# Fitting a minibinder to the helix and strands of prefoldin subunit alpha

The target was prefoldin subunit alpha from Methanosarcinales, part of an archaeal chaperone that holds unfolded proteins. Its site lay where a helix meets a set of strands and their connecting loops, and it mixed charged side chains with nonpolar ones.

Target sequence: MNPEELTQEKVDGILYQYQMYQQEVESISQRLNITEMSLGEIERAIEVTDRMNNVEKGDEILIPIGAESFIHGVLAKPDTVIIGVGGGVCIAKTTEEAKEELIKRKQEVVGVIEQLKTNLSQTTAELKKTKQVLTQIQQQVQQQKQQQT

The starting binder was a 71-residue minibinder with three helices: MRRKLLAMILLTPAMGGRQAIAALRYLLRKVEEMIREVEEGEDEDGEYTEEELRALKEMIEEMLREEEAKQ

In silico complex, binder last:
């Protein structure tokens, strides 16, 4: 294999690696955004379960129907929360039990966010290194052209 | 008698986002109207004092600021 063929094969490999890191950064970023939205939903649910201590059966509530629109409802069971447990299944728990479960889920989601942030930082650093190598190769090619001319 | 405002205010975080903001703005206008009715001597129900209504108003205003900051 001559030096020119080896240099081109090396450049093609680095370009492939660069594209792979770009795709991974985008994937991790999307997962991070989705997971952060989930954290927000969990935090809202915890806030509501905390406030259930201040409401009573028969209290009037607003039920959202979308499009910034609402209907009136009445609170039937202030001591009970229907909580999803996966697979499209929901079960009834006491408000206290549901709060404990939601706090546990929050801690798990925070852990996932921390890992995703670490992965994003590491992959971004590899992307930066790969870009620097490509830039150095391009500068060397341009310097060789100037010396030959 | 059912309390008309407290649970409606307290449970708005469950809606999230623009829906929560819309609910809070509606409830704020309702509380402001009730304050005017008390000031004018037209509050026949007497469910809330003027002081209680102003506390609810402050609660709604704080919840609006928090929800808008999440946007």
């Amino acid at each position: 294999m001559n030096p020119e063929e080896l240099t081109q094969e090396k450049v093609d490999g680095i370009l492939y690696q660069y594209q792979m890191y770009q795709q991974e950064v985008e994937s991790i970023s999307q997962r991070l955004n989705i997971t952060e939205m989930s954290l927000g939903e969990i935090e809202r649910a915890i806030e509501v379960t905390d406030r259930m201590n201040n409401v009573e059966k028969g209290d009037e509530i607003l039920i959202p129907i979308g499009a910034e629109s609402f209907i009136h409802g009445v609170l039937a069971k202030p001591d009970t929360v229907i909580i999803g447990v996966g697979g499209g299944v929901c079960i009834a728990k006491t408000t206290e039990e549901a709060k404990e479960e939601l706090i546990k889920r929050k801690q798990e989601v925070v852990g996932v966010i921390e890992q995703l942030k670490t992965n994003l930082s590491q992959t971004t650093a590899e992307l930066k290194k790969t870009k620097q190598v490509l830039t150095q190769i391009q500068q060397q090619v341009q310097q060789q052209k100037q010396q030959q001319t | 008698m059912r309390r008309k405002l407290l649970a409606m205010i307290l449970l708005t975080p469950a809606m999230g986002g623009r829906q929560a903001i819309a609910a809070l703005r509606y409830l704020l206008r309702k509380v402001e109207e009730m304050i005017r009715e008390v000031e004018e001597g037209e509050d026949e129900d007497g469910e809330y004092t003027e002081e209680e209504l102003r506390a609810l108003k402050e609660m709604i205003e704080e919840m609006l600021r928090e929800e808008e900051a999440k946007q």

All structures and binding outcomes described here were computed, and none was measured in an assay.

In the starting model, the binder's helix 1 lay along the target's Glu47, Arg51, Met52 and Val55 and reached the strand running from Asp59 to Leu62. The following loop and helix 2 covered the target's Leu62, Pro64 and Phe70, while helix 3 passed its Arg44 and Arg51. Each design added mutations to the parent sequence, meaning the best binder so far, and was compared with it.

## Around the target's Phe70 and Arg44

Design 1 introduced M15P and Q19A and scored level with the parent sequence, which was retained. The binder's Met15 had rested against the target's Leu62, Pro64 and Phe70, whereas proline reached only Pro64. Alanine at 19 gave up the glutamine's hydrogen bonds to the backbone of the target's Glu68 and Ser69. The binder's Arg18 settled against Glu68, but the contacts do not really explain why the losses cost so little.

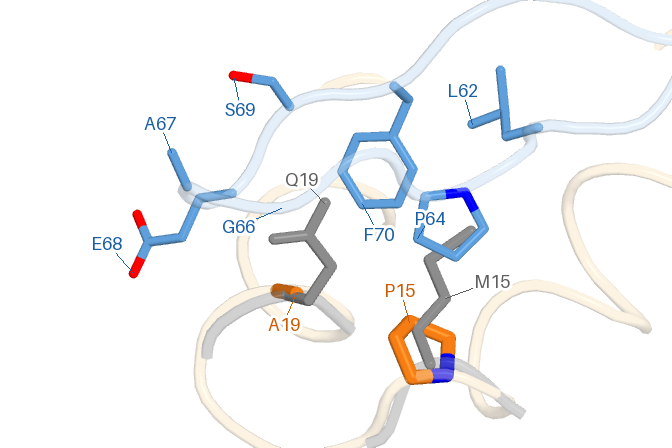
Q19A and M15P near the target's Leu62, Pro64, Glu68 and Phe70, with old side chains in gray, new ones in orange and target residues in blue. Only one of the repeated predictions is pictured each time, with dashes for its possible hydrogen bonds; the text follows the consensus of the predictions, so the two can differ.

Design 2, with R2K and E67V, was predicted to be harmless but no improvement. Neither arginine nor lysine at binder position 2 held on to the target. Valine at 67 removed a salt bridge to the target's Arg44, which suggests that this charge pair contributed little.

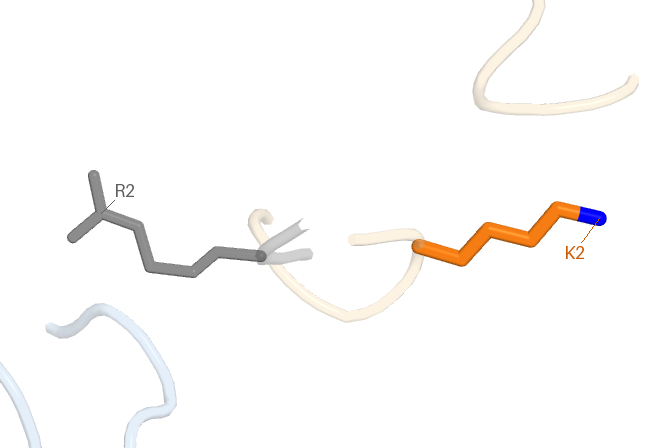
R2K, with the old binder laid onto the new pose and no target residue near enough to draw.

L11R and P13Q, combined in design 3, were predicted to destabilize the complex severely. The binder's Leu11 had leaned on the target's Met52, and Pro13 on its Glu47, but the mutant could not be placed reliably. Pushing a charged arginine into a nonpolar contact is a plausible cause, although the two mutations were not separated.

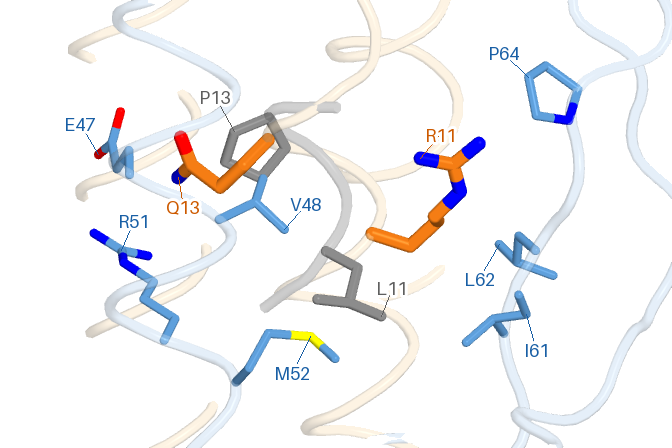
P13Q and L11R with the target's Glu47, Val48, Arg51, Met52 and Ile61.

Design 4 carried R2H and G16S, and the modelled interface was neither better nor worse. Histidine at 2 stayed clear of the target. Serine at 16 made fuller contact with the target's Arg44 than glycine had, while the binder's Met63 left the target's Arg51. These looked like minor exchanges at the rim.

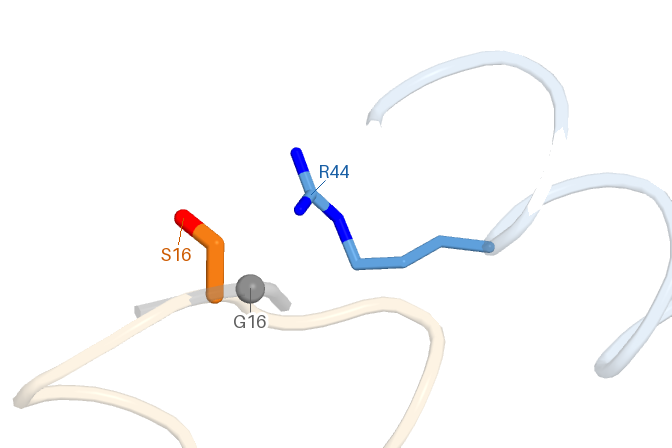
G16S beside the target's Arg44.

With R2P and P13G, design 5 again performed like the parent sequence in silico. Position 2 remained out of contact. Glycine at 13 lost the proline's contact with the target's Glu47 and only grazed Arg44, Val48 and Arg51, so the proline ring appeared dispensable.

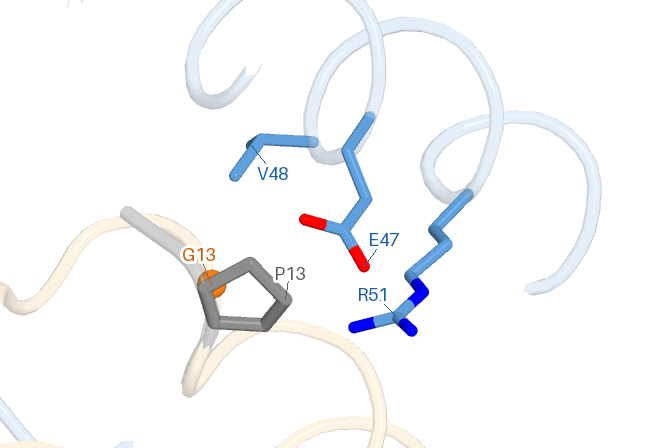
P13G near the target's Glu47, Val48 and Arg51.

Design 6 paired M15F with E67A and outperformed the parent sequence in silico, so both mutations were carried forward. Phenylalanine at 15 met the same target residues as methionine: Leu62, Pro64 and Phe70. A broad, rigid ring may cover such a nonpolar patch better than a flexible chain. Alanine at 67 dropped the salt bridge to the target's Arg44, as valine had, and the gain could not be assigned to either mutation alone.

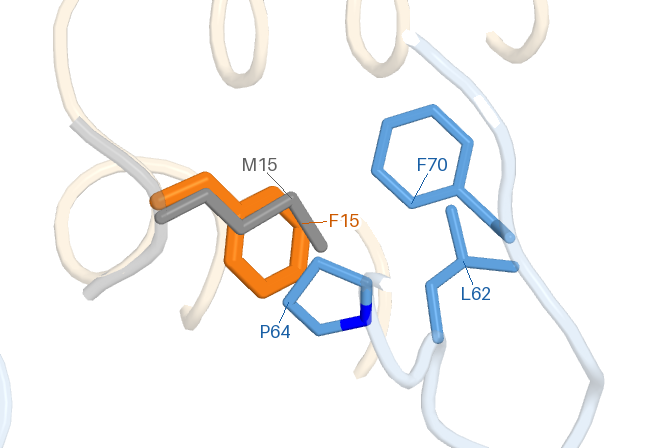
M15F against the target's Leu62, Pro64 and Phe70.

## Helix 1 and the start of helix 2

Design 7 made the mutations L10P and P13N and scored far below the parent sequence. No dependable binding arrangement emerged. The binder's Leu10 had lain against the target's Arg51 and Asn54 and hydrogen-bonded to Arg51 through its backbone. Proline lacks an amide hydrogen and tends to bend a helix, so it may have disturbed that geometry, though asparagine at 13 could have contributed.

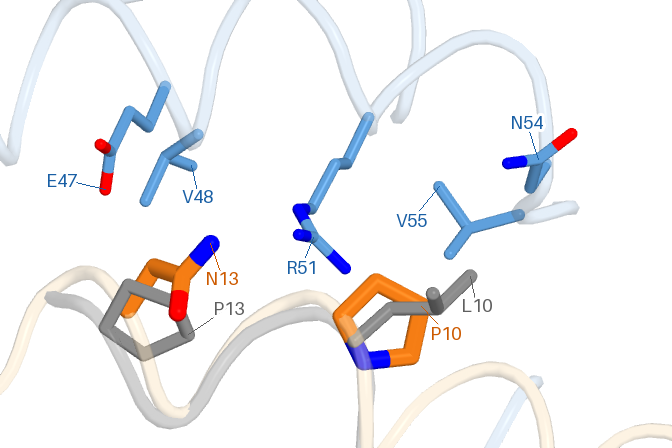
P13N and L10P with the target's Glu47, Arg51, Asn54 and Val55.

K4R and L6E in design 8 left predicted binding essentially unchanged. Arginine at 4 brushed the target's Glu60 just as lysine had, and glutamate at 6 lost a faint contact with its Asn54. The binder's Arg3 let go of the target's Asn54 backbone and Glu56, but Arg2 took up a salt bridge to Glu56. Neighboring arginines seemed able to stand in for one another here.

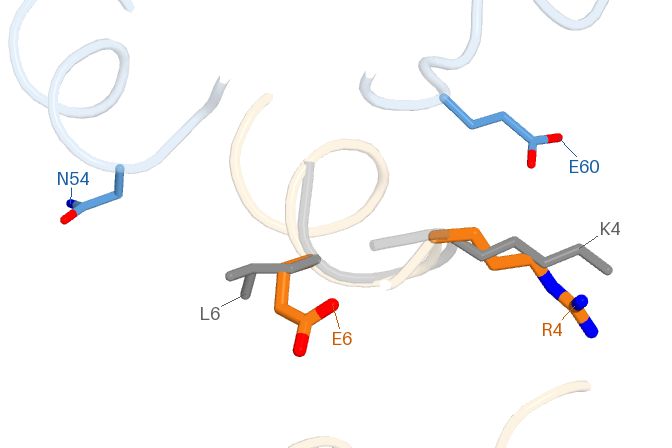
K4R and L6E near the target's Asn54 and Glu60.

Design 9, bearing L11Y and R18N, underperformed in silico. Tyrosine at 11 contacted the target's Val48 and Ile61 instead of Met52, and asparagine at 18 skimmed its Glu68 much as arginine had. The backbone hydrogen bond from the binder's Leu10 to the target's Arg51 disappeared, and the binder's Gln19 lost some packing. The larger ring may have nudged helix 1 out of position.

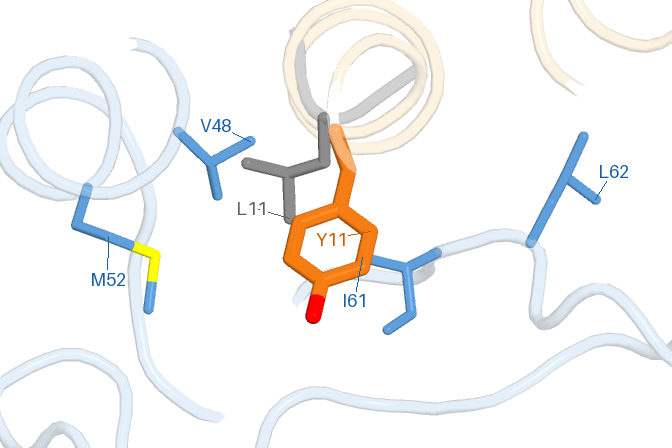
L11Y among the target's Val48, Met52, Ile61 and Leu62.

The modelled interface deteriorated when design 10 introduced A7I and Q19R. Isoleucine at 7 kept alanine's partners, the target's Val55 and Asp59, but added branched bulk. Arginine at 19 lost the hydrogen bonds to the target's backbone, and the binder's Ala22 came off the target's Phe70. Design 1 had tolerated both losses, so crowding by one of the larger side chains seemed a likelier explanation.

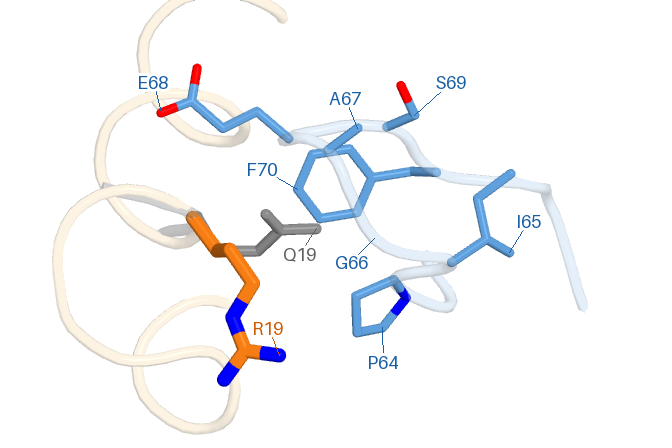
Q19R near the target's Pro64, Glu68, Ser69 and Phe70.

Design 11 combined L11M and R18H, a pair predicted to be harmful. Methionine at 11 kept the target's Met52 and added Val48, while histidine at 18 remained marginal to its Glu68. As in design 9, the binder's Leu10 lost its hydrogen bond to the target's Arg51 and the binder's Gln19 loosened. Leucine's shape may matter more than nonpolar character alone, but both designs also removed the binder's Arg18 and its positive charge.

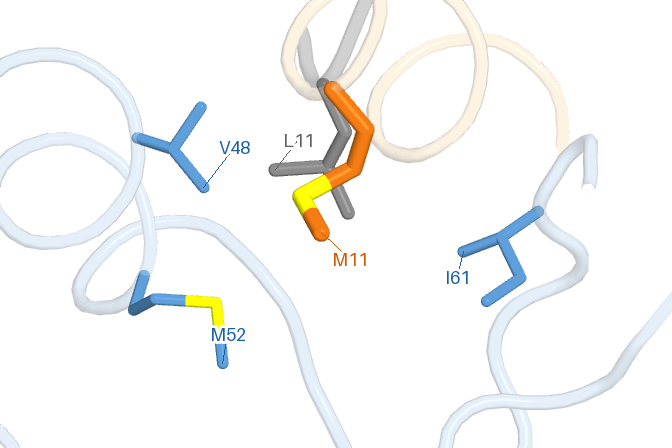
L11M with the target's Val48, Met52 and Ile61.

In design 12, P13A and Q19T were predicted to stabilize the complex, and both joined the parent sequence. Alanine at 13 kept the contact with the target's Glu47 and added Arg51; it also suits a helix better than proline does. Threonine at 19 gave up the backbone hydrogen bonds and retained only the target's Phe70. Compact side chains may have let the surfaces sit closer, though the share of each mutation was unknown.

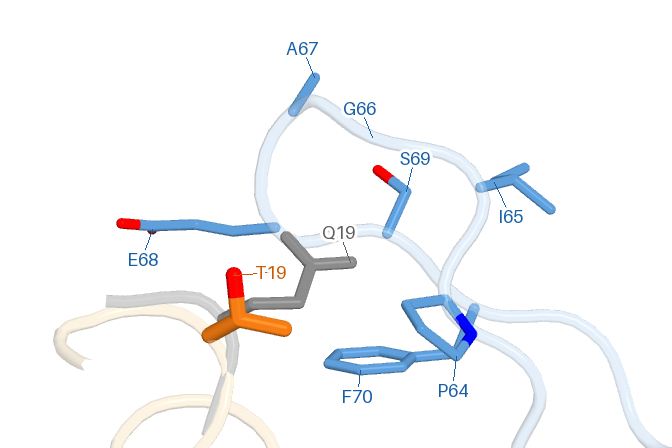
Q19T beside the target's Pro64, Glu68, Ser69 and Phe70.

## Helix 3 and the binder's periphery

Design 13 brought in A13Q and M63D, with no appreciable effect on predicted stability, and was set aside. Glutamine at 13 touched the target's Glu47 and Arg51, as alanine had. Its acceptance here pointed toward L11R as the problem in design 3. Aspartate at 63 replaced methionine's contact with the target's Arg51 by a salt bridge, perhaps too exposed to water to pay off.

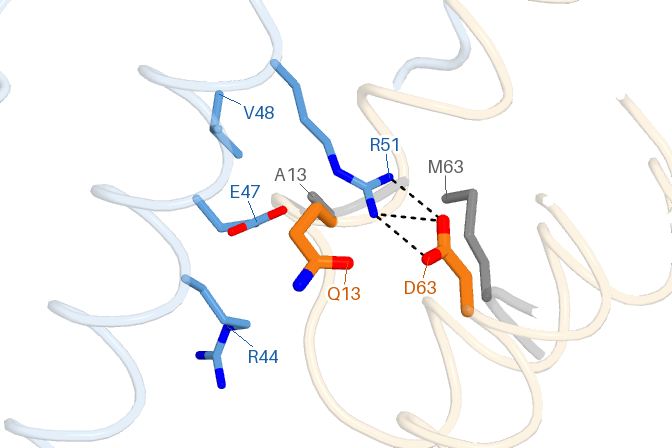
A13Q and M63D near the target's Arg44, Glu47 and Arg51.

V31S and G46E made up design 14, which scored above the parent sequence and replaced it. Neither position 31 in helix 2 nor position 46 in a loop had a lasting contact with the target, before or after. The binder's Met63 also eased away from the target's Arg51. The contacts did not account for the gain, and an effect on the binder's own fold was only a possibility.

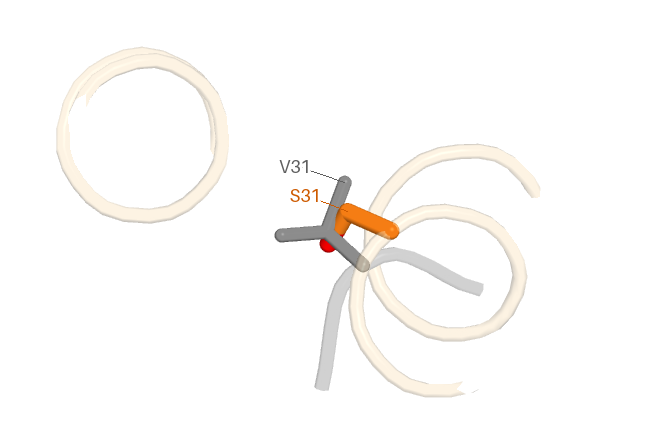
V31S, with no target residue close enough to be drawn.

## Facing the target's Met52, Val55 and Leu62

Design 15 contained L11V and A23P and was predicted to be very harmful. The complex could not be modelled with confidence. Valine is shorter than leucine and branches next to the backbone, so it may have fitted poorly against the target's Met52. Proline replaced an alanine that had touched the target's Phe70 and could have kinked helix 2. Either might have been enough.

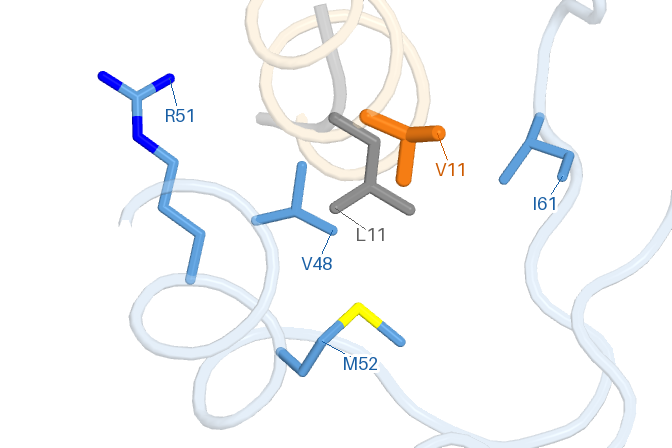
L11V with the target's Val48, Arg51, Met52 and Ile61.

With A7Y and L11W, design 16 underperformed by a wide margin in silico. The binder's Ala7 had sat against the target's Val55 and Asp59, with Leu11 a helical turn away on its Met52. The mutant had no well-defined placement, plausibly because two large rings on the same face kept helix 1 from lying down.

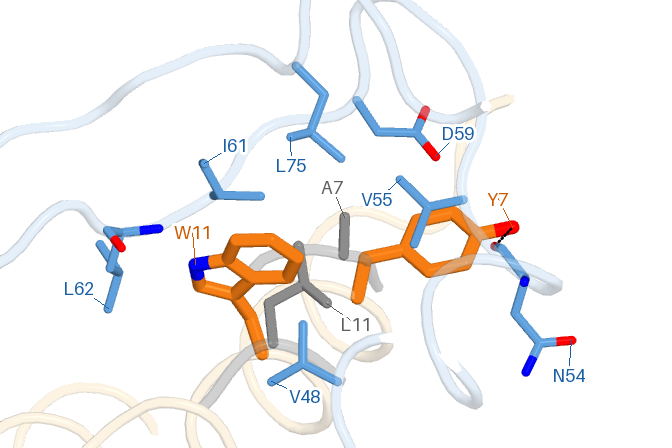
A7Y and L11W among the target's Val48, Val55, Asp59 and Ile61.

Design 17, carrying A7F and M63F, was predicted to destabilize the complex greatly. Its position on the target was likewise uncertain. The binder's Met63 had only glanced off the target's Arg51 and had accepted aspartate earlier. Suspicion therefore fell on position 7, where every larger residue had appeared in a poorer design, though always with a second mutation.

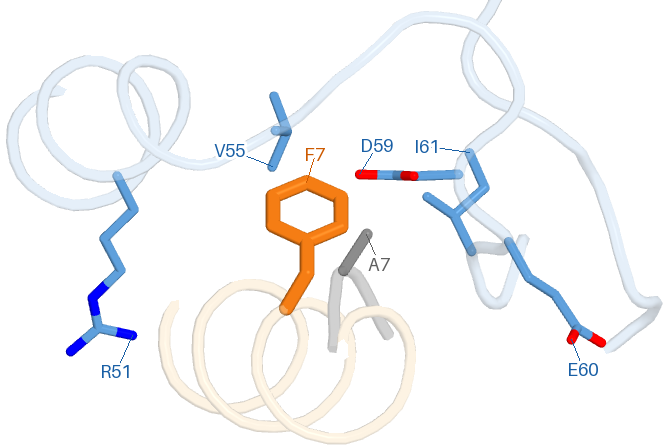
A7F near the target's Val55, Asp59, Glu60 and Ile61.

After F15D and A23Y in design 18, the modelled interface deteriorated sharply. Aspartate at 15 abandoned the target's Leu62, Pro64 and Phe70 for a salt bridge with Arg44, while tyrosine at 23 spread over Leu62 and Phe70. The binder's Met8 lost its backbone hydrogen bond with the target's Glu60, and the binder's Ala22 left Phe70. The binder appeared to have shifted, perhaps because a charge suited the nonpolar patch badly or because tyrosine crowded it.

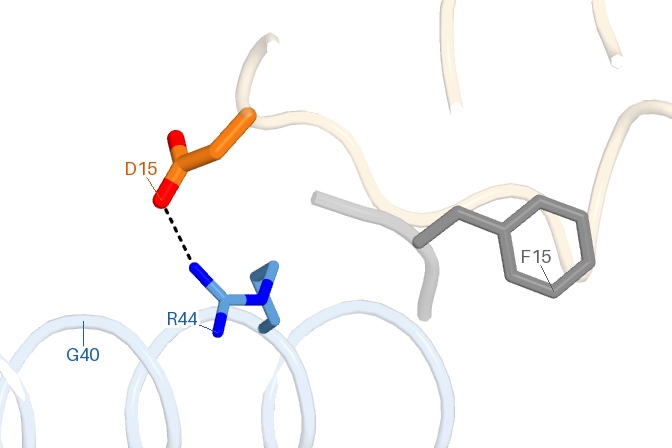
F15D with the target's Gly40 and Arg44, the old binder laid onto the new pose.

Design 19 applied L27V and M63Q and scored on a par with the parent sequence, so neither was kept. Valine at 27 hardly reached the target's Leu62, but the binder's Tyr26 came into contact with Leu62 and His72, possibly compensating. Glutamine at 63 hydrogen-bonded to the target's Arg51, again with no net predicted benefit.

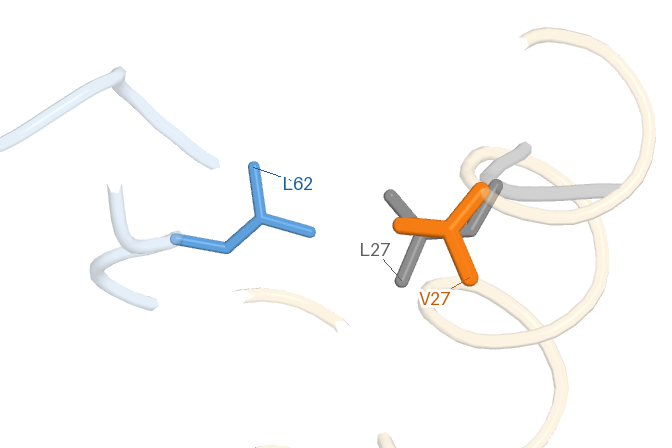
L27V next to the target's Leu62.

## What this target wants from a binder

The best binder was design 14, which carried P13A, M15F, Q19T, V31S, G46E and E67A. It scored far above the starting binder, and its interface was predicted with confidence.

Final sequence: MRRKLLAMILLTAAFGGRTAIAALRYLLRKSEEMIREVEEGEDEDEEYTEEELRALKEMIEEMLREAEAKQ

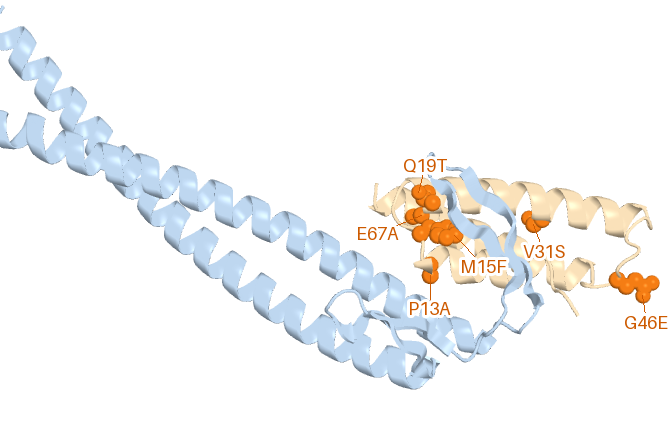
The whole final complex, with the target in pale blue, the binder in pale orange and side chains that differ from the start as orange spheres.

The predictions favored a close, undistorted fit for helix 1. That meant a small alanine at binder position 7 against the target's Val55 and Asp59, leucine at 10 by its Arg51 and Asn54, and leucine at 11 on its Met52. Every design that replaced one of these three fared worse, although each carried another mutation. The binder's Met8, never varied, lay along the target's Glu60 to Leu62 and formed a backbone hydrogen bond with Glu60, while the binder's Arg3 paired with the target's Asp59.

Over the target's Leu62, Pro64 and Phe70, the predictions favored nonpolar coverage: phenylalanine at binder position 15, a compact threonine at 19, alanines at 22 and 23, and leucine at 27, where valine was also tolerated. Alanine was the preferred residue at 13, though glycine and glutamine were accommodated.

The models argued against extra bulk at binder position 7, any tested substitute at 11, proline at 10 or 23, and aspartate at 15 paired with tyrosine at 23. Salt bridges and hydrogen bonds from helix 3 to the target's Arg44 and Arg51 showed no clear predicted reward, and a well-fitted nonpolar face appeared to matter more.